Side-chain replacements in a nanobody designed against a Ruminococcus Hpt domain

The site on this Hpt domain-containing protein from Ruminococcus sp. posed a mixed chemical problem. Its mostly helical surface set leucine, methionine and phenylalanine among charged and polar residues, so a binder had to cover nonpolar groups without leaving their polar neighbors short of water or partners. All binding outcomes reported here, like the structures behind them, were computed rather than measured.

Target sequence: MITIEKLRDFGADVDDGLARCLEREDFYIMLVRKTIEDKRISLLEQQLKKGELTGAFDTAHELKGMYSNLALTPLTKPVTEMTELLRSRTDTDYTDLVNELKNKFERLCAL

Starting nanobody sequence: EVQLVESGGGLVQAGGSLRLSCVASGIPVSESILAWYRQPPGNERDWVATIFGDQIKYADSVKGRFTVSRDNAKNTLYLQMNSLEPEDTATYYCWDLFNMIWGQGTLVTVSS

Folding the sequences together gives this model.
Amino acid sequence: MITIEKLRDFGADVDDGLARCLEREDFYIMLVRKTIEDKRISLLEQQLKKGELTGAFDTAHELKGMYSNLALTPLTKPVTEMTELLRSRTDTDYTDLVNELKNKFERLCAL
Amino acid sequence: EVQLVESGGGLVQAGGSLRLSCVASGIPVSESILAWYRQPPGNERDWVATIFGDQIKYADSVKGRFTVSRDNAKNTLYLQMNSLEPEDTATYYCWDLFNMIWGQGTLVTVSS
């Protein structure tokens, strides 16, 4: 069961997230649940493995927007770094950043 | 399908005022959780305000200068911006929280 205290322990800026949701815990938790159901981390990983850097940028940028709107800082951080590298279509090894993102996402899903 | 269309952006001198509109279809603004965001040039989208029913919350950077309102008959959300500063220059978006849908945005440029 996801709670505000579990999200705070995860590293979310819950004060910011709640402010954007009118201080309504039910709104904030509902939106976090929608991010848990999102499959775009898997899509991003596949795009990067195939070298599809334009598609990877679009996917990373969408994920960054979603995570930052909910103040999910542990996810926002690695995806922001990926987004900036992909903005210039940098062809490099993204494995460490993808693994960091996946690990933080798994921690969120375990709440 | 939910659609949000922003308008009312333009060029305005510092200290001036501007009212933005967000016309909604597919949702009733009176019963929706709606927000205004803005994206300064070269930067990420920043939260401006959220409204639901009688509850309104503003970001500290705009509190006292910006006011959110609705016209339920026109299904339109408004952002009244007063005492504009050059740092308010941005593309302004409306956002439907529940459906996670953005409008296309309207550009506001505040000249010094």
């Amino acid at each position: 069961m996801i709670t505000i205290e579990k999200l705070r322990d995860f590293g979310a800026d819950v004060d910011d997230g709640l402010a954007r949701c009118l201080e309504r815990e039910d709104f904030y938790i509902m939106l976090v649940r929608k991010t848990i159901e999102d499959k775009r981390i898997s899509l991003l990983e596949q795009q990067l493995k195939k070298g599809e850097l334009t598609g990877a940028f679009d996917t990373a940028h969408e994920l960054k927007g979603m995570y930052s709107n909910l103040a999910l800082t542990p996810l926002t951080k690695p995806v922001t770094e990926m987004t900036e590298l992909l903005r210039s279509r940098t062809d490099t090894d993204y494995t460490d950043l993808v693994n960091e993102l996946k690990n933080k996402f798994e921690r969120l899903c375990a709440l | 399908e939910v659609q949000l269309v922003e308008s009312g952006g333009g060029l305005v001198q510092a200290g001036g005022s501007l009212r933005l509109s967000c016309v909604a279809s597919g949702i009733p603004v009176s019963e929706s959780i709606l927000a205004w965001y803005r994206q300064p040039p070269g930067n990420e989208r920043d939260w401006v305000a959220t409204i639901f029913g009688d509850q309104i919350k503003y970001a500290d950077s705009v509190k006292g200068r910006f006011t959110v309102s609705r016209d339920n008959a026109k299904n339109t959300l408004y952002l009244q911006m007063n005492s504009l500063e050059p740092e308010d220059t941005a593309t302004y978006y409306c956002w439907d929280l529940f459906n996670m849908i953005w409008g296309q945005g309207t550009l506001v440029t505040v000249s010094s």

Residues were numbered sequentially along each chain, not by an antibody scheme. In the starting model, the nanobody's CDR1 and CDR2 lay along target residues A19 to F27, its CDR3 reached target M30, L31, K34 and M66, and its framework met target A19, R20, K64 and N69. Each variant was made from and compared with the current lead, initially this design.

L97A, in CDR3, was predicted to diminish binding greatly. The leucine had rested against target C21 and L31, whereas the alanine variant could not be placed reliably on the target. A methyl group was probably too short to fill that nonpolar space.

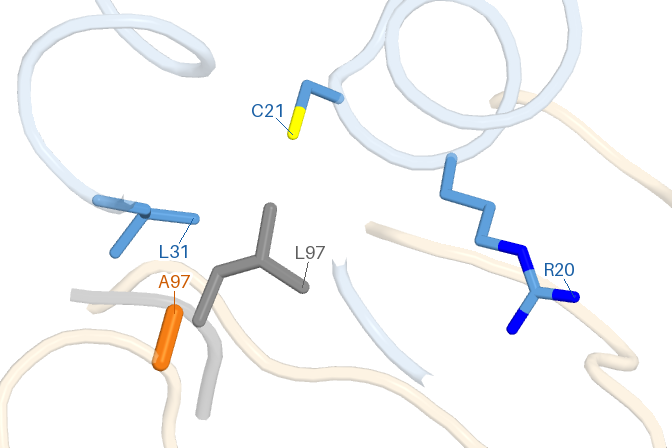
L97A beside target R20, C21 and L31, with the old side chain gray, the new one orange and target residues blue. These views use one predicted model apiece and draw its polar contacts as dashes; the description keeps to bonds found in a majority of the models.

With F52M, in CDR2, predicted binding was much weaker. The phenylalanine had touched target L22 and F27, and no dependable complex emerged with methionine. Since both are nonpolar, the result suggested that a flat, rigid ring mattered here.

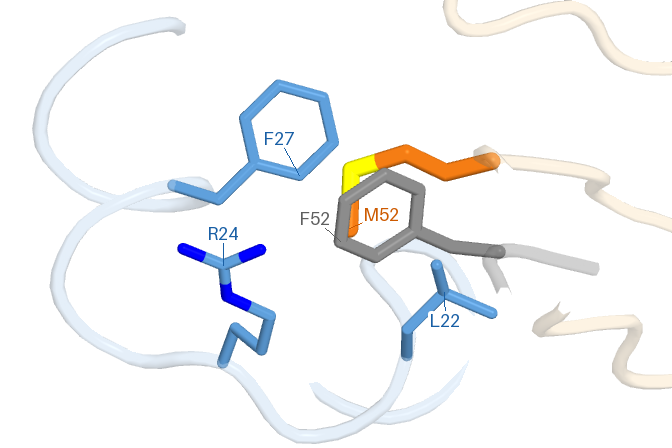
F52M beside target L22, R24 and F27.

Combining I33V in CDR1 with K57W in CDR2 gave a far poorer predicted binder, with an uncertain orientation. Valine shortened a side chain that had met target F27, and tryptophan replaced a lysine that had touched target A19 and formed a salt bridge with E23. Either change could have been responsible.

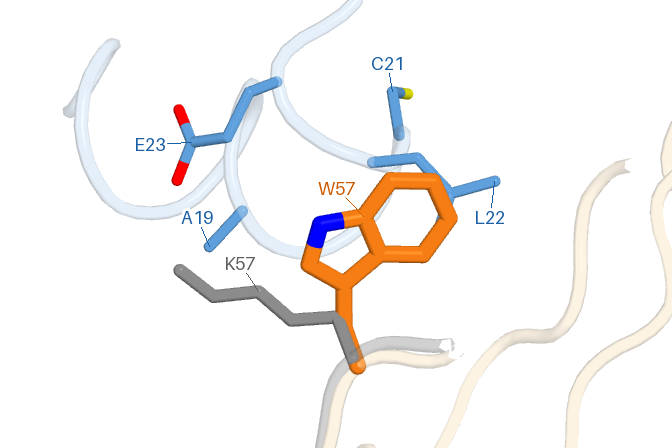
K57W, overlaid on the earlier design's pose, with target A19, C21, L22 and E23.

L97F was predicted to boost binding, and this variant became the current lead. The ring kept contact with target L31, gave up C21 and reached R20 and L70. Framework residue Y37 also gained hydrogen bonds to target R20 and N69, although binder M100 lost target L31. Taken with the alanine result, this suggested a space that phenylalanine filled better than smaller side chains.

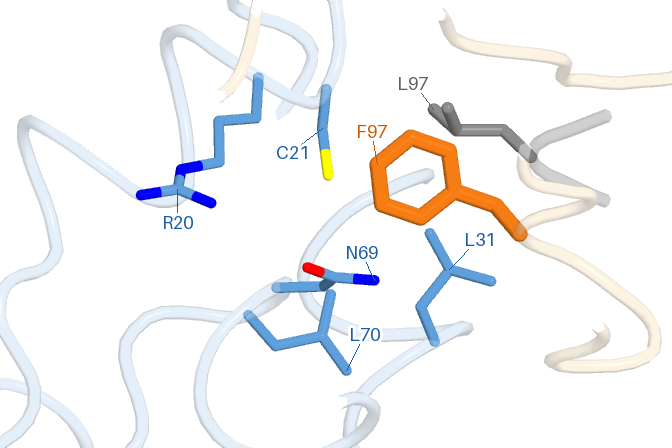
L97F among target R20, C21, L31, N69 and L70.

A variant carrying K57R and the CDR3 replacement F98M was much less likely to bind, by the model. Arginine retained the positive charge but lost the salt bridge to target E23 and the contact with A19. Methionine still met target M30, but a backbone hydrogen bond replaced the packing against K34. The costs of these seemingly mild changes could not be separated.

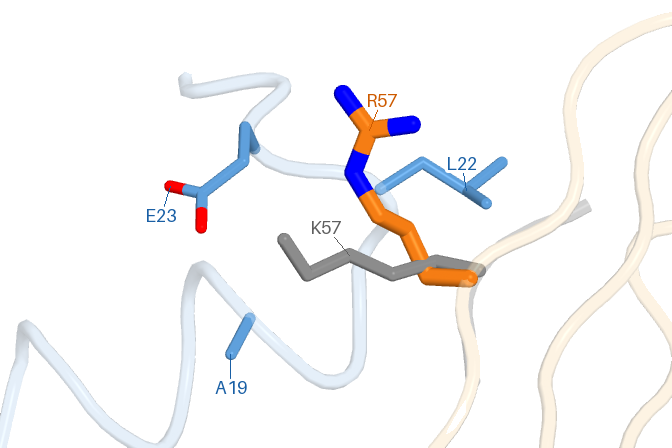
K57R with target A19, L22 and E23.

I33L together with F52Y made predicted binding much stronger, and both were carried forward. Leucine touched target L22 as well as F27, while tyrosine kept a ring against F27. Elsewhere, binder F98 gained target F27 and binder M100 regained target L31, while binder Q55 and K57 lost target L22. Leucine's different branching may have suited this patch, but neither replacement was tried alone.

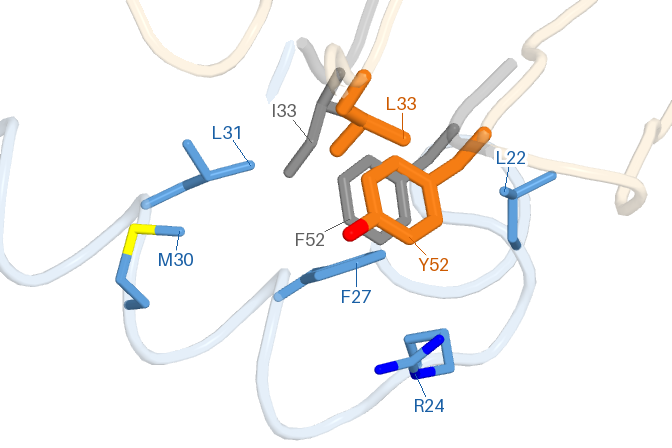
I33L and F52Y near target L22, R24, F27, M30 and L31.

Y52F, I56T and M100F jointly produced a better predicted binder, which became the current lead. In CDR3, methionine had met target L31 and M66; phenylalanine kept these and extended to K34, T35 and L70. Binder W95 also gained target M66. Position 52 stayed against target F27, and position 56 only grazed target L22 before and after. The contacts pointed to M100F, although this variant did not isolate it.

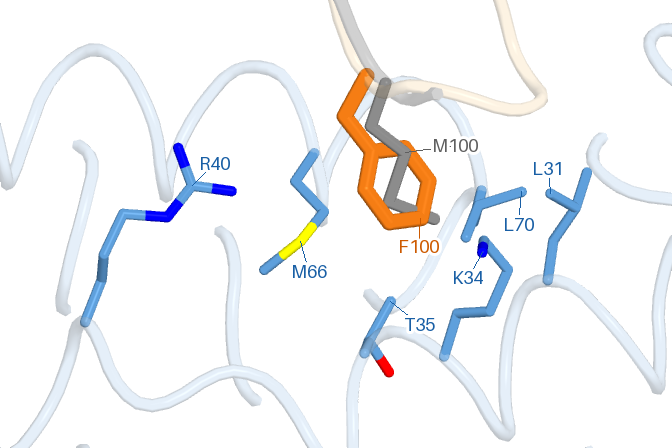
M100F among target L31, K34, T35, R40, M66 and L70.

L33K was predicted to diminish binding sharply. Leucine had lain against target L22 and F27, and the lysine variant had no trustworthy placement. Burying a charge between those nonpolar side chains would probably have been costly.

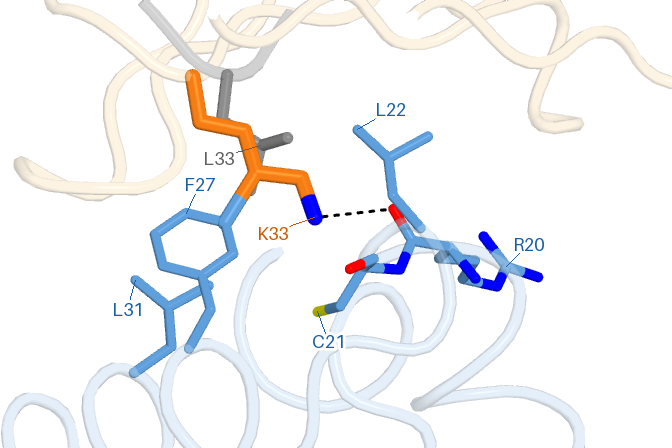
L33K near target R20, C21, L22, F27 and L31.

After F100L, predicted binding was far weaker. Leucine retained target M66 but lost L31, K34, T35 and L70. Binder W95 also lost target M66, and binder F97 lost target N69. This single replacement supported the importance of F100, whose broad ring apparently spanned neighboring helices as leucine could not.

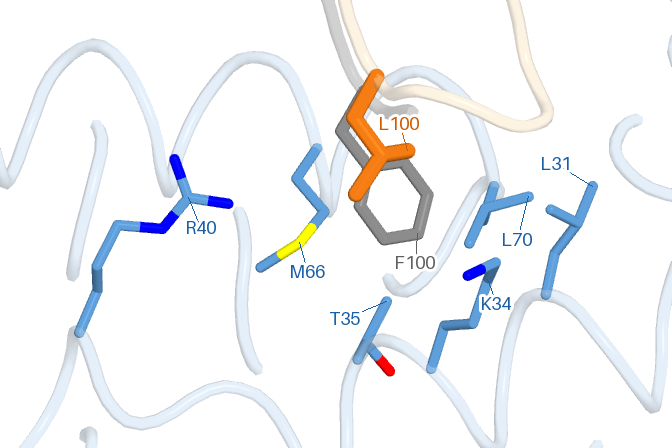
F100L among target L31, K34, T35, R40, M66 and L70.

The CDR2 replacement T50N left the nanobody much less likely to bind, by the model. Asparagine preserved the hydrogen bond to the backbone of target R20 and the contacts with R20 and L22, so its own contacts did not explain the result. However, binder W47 lost target A19 and R20, and binder L33 lost target F27, suggesting that the longer, more polar side chain disturbed the surrounding fit.

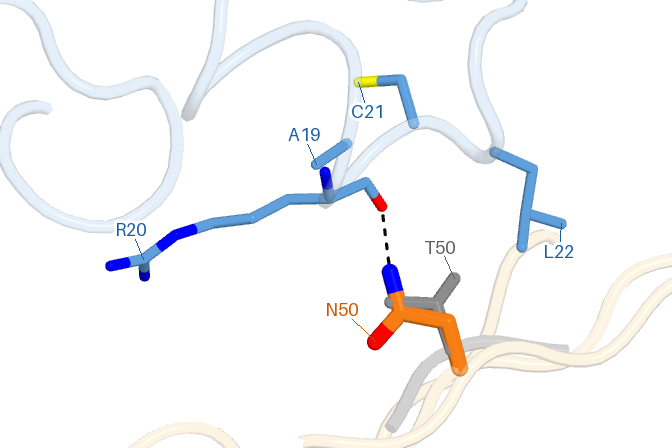
T50N beside target A19, R20, C21 and L22.

The variant with I51P, F97W and F100L was a far poorer predicted binder, and its position on the target was unresolved. Binder I51 had only brushed target L22, but proline could have distorted the CDR2 backbone, and tryptophan might have crowded the space by target L31 and L70. Neither could be blamed with confidence, since F100L had been damaging alone.

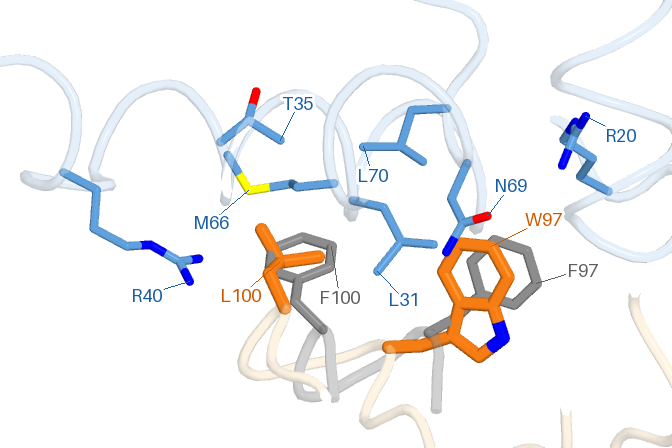
F97W and F100L with target R20, L31, T35, R40, M66, N69 and L70.

Pairing L33S with F52I made predicted binding much weaker. Serine kept target F27 but lost L22, while isoleucine touched target C21, L22 and R24 in addition to F27. The salt bridge from binder E44 to target K64 disappeared. The wider contacts at position 52 apparently did not compensate for giving up the leucine and the ring.

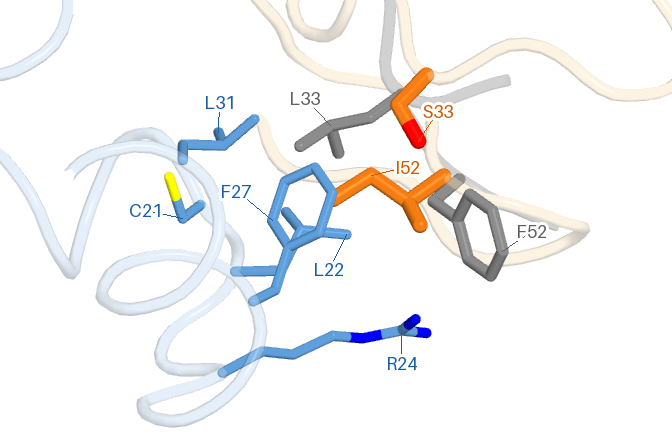
L33S and F52I near target C21, L22, R24, F27 and L31.

P28L, F52H and T56I together left predicted binding about the same, and the current lead was retained. Position 28, in CDR1, made no consistent target contact in either form, and position 56 remained at the fringe of target L22. Histidine met target F27 as phenylalanine had, consistent with position 52 accepting several kinds of flat ring.

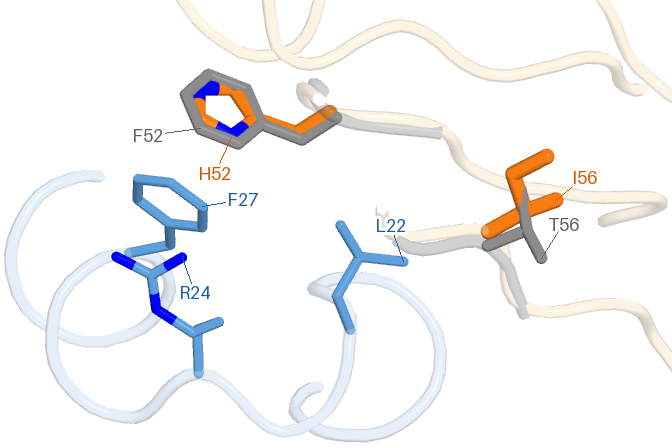
F52H and T56I beside target L22, R24 and F27.

W95R, in CDR3, was predicted to diminish binding severely. Tryptophan had contacted target M66 and N69, whereas arginine kept only N69. Binder F97 exchanged target L70 for C21, and binder W102 lost target N69. A flexible, charged side chain was probably a poor substitute for the indole beside methionine.

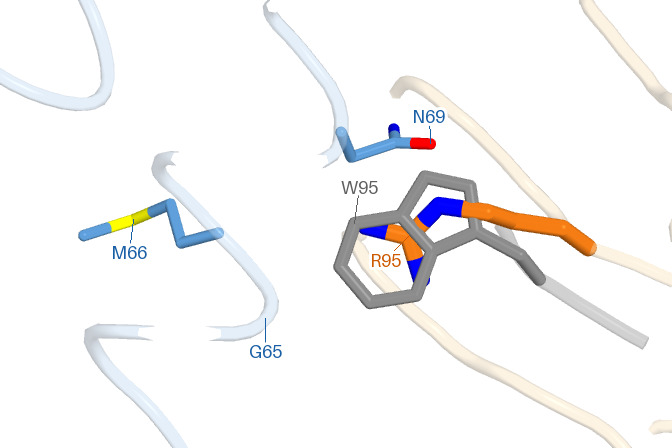
W95R beside target G65, M66 and N69.

With F52L, Q55Y and W95Q, the nanobody was far less likely to bind, by the model, and no reliable arrangement was obtained. The replacements removed the ring facing target F27, the CDR2 glutamine that had hydrogen-bonded to target R24, and the indole against target M66 and N69. Their individual effects remained unknown.

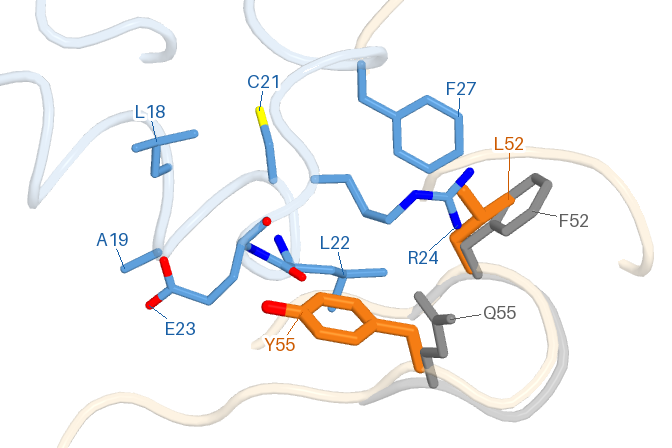
F52L and Q55Y, overlaid on the earlier design's pose, with target residues including L22, E23, R24 and F27.

F97Y combined with F100L yielded a much poorer predicted binder. Tyrosine kept target L31, N69 and L70 but lost R20, and leucine reached only target K34 and M66. Because F100L alone had caused a large decline, the effect of the added hydroxyl at position 97 could not be judged.

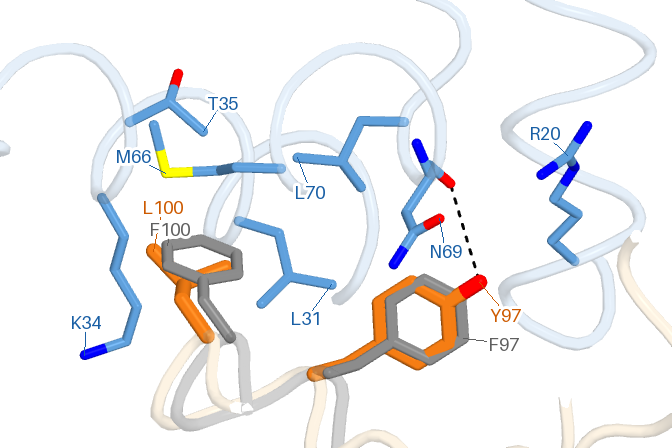
F97Y and F100L with target R20, L31, K34, T35, M66, N69 and L70.

The best design overall carried I33L, I56T, L97F and M100F, with position 52 returned to phenylalanine. It was a far better predicted binder than the starting nanobody, and its interface was modelled with confidence.

Final nanobody sequence: EVQLVESGGGLVQAGGSLRLSCVASGIPVSESLLAWYRQPPGNERDWVATIFGDQTKYADSVKGRFTVSRDNAKNTLYLQMNSLEPEDTATYYCWDFFNFIWGQGTLVTVSS

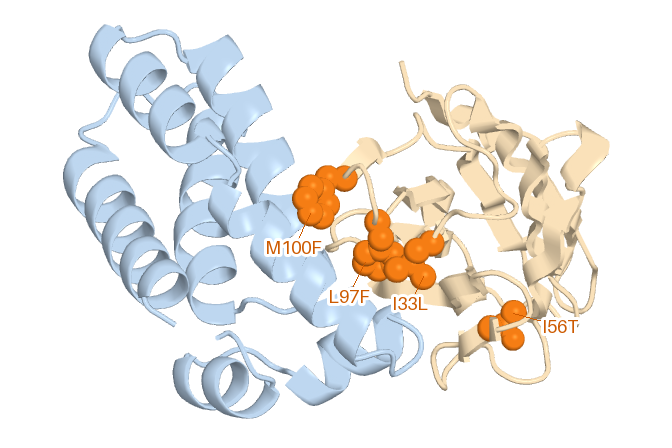
The final complex, with the target pale blue, the binder pale orange and side chains that differ from the start as orange spheres.

Against this target, the predictions favored an aromatic CDR3, with binder W95, F97 and F100 covering the surface around target L31, M66, N69 and L70. Binder F98 lay against target F27 and M30, though it was never changed alone. Around target L22 and F27, the predictions favored a nonpolar residue such as leucine at binder position 33, compact threonine at 50, and a flat ring at 52, where phenylalanine, tyrosine and histidine all appeared acceptable. Binder positions 28 and 56 seemed to matter little.

The favored design also kept salt bridges from binder K57 and E44 to target E23 and K64, respectively, and hydrogen bonds from binder Y37 to target R20 and N69 and from binder Q55 to target R24, although their separate contributions were not established. The predictions argued most clearly against positive charge at binder position 33 or 95, alanine at 97, leucine at 100, methionine at 52 and asparagine at 50.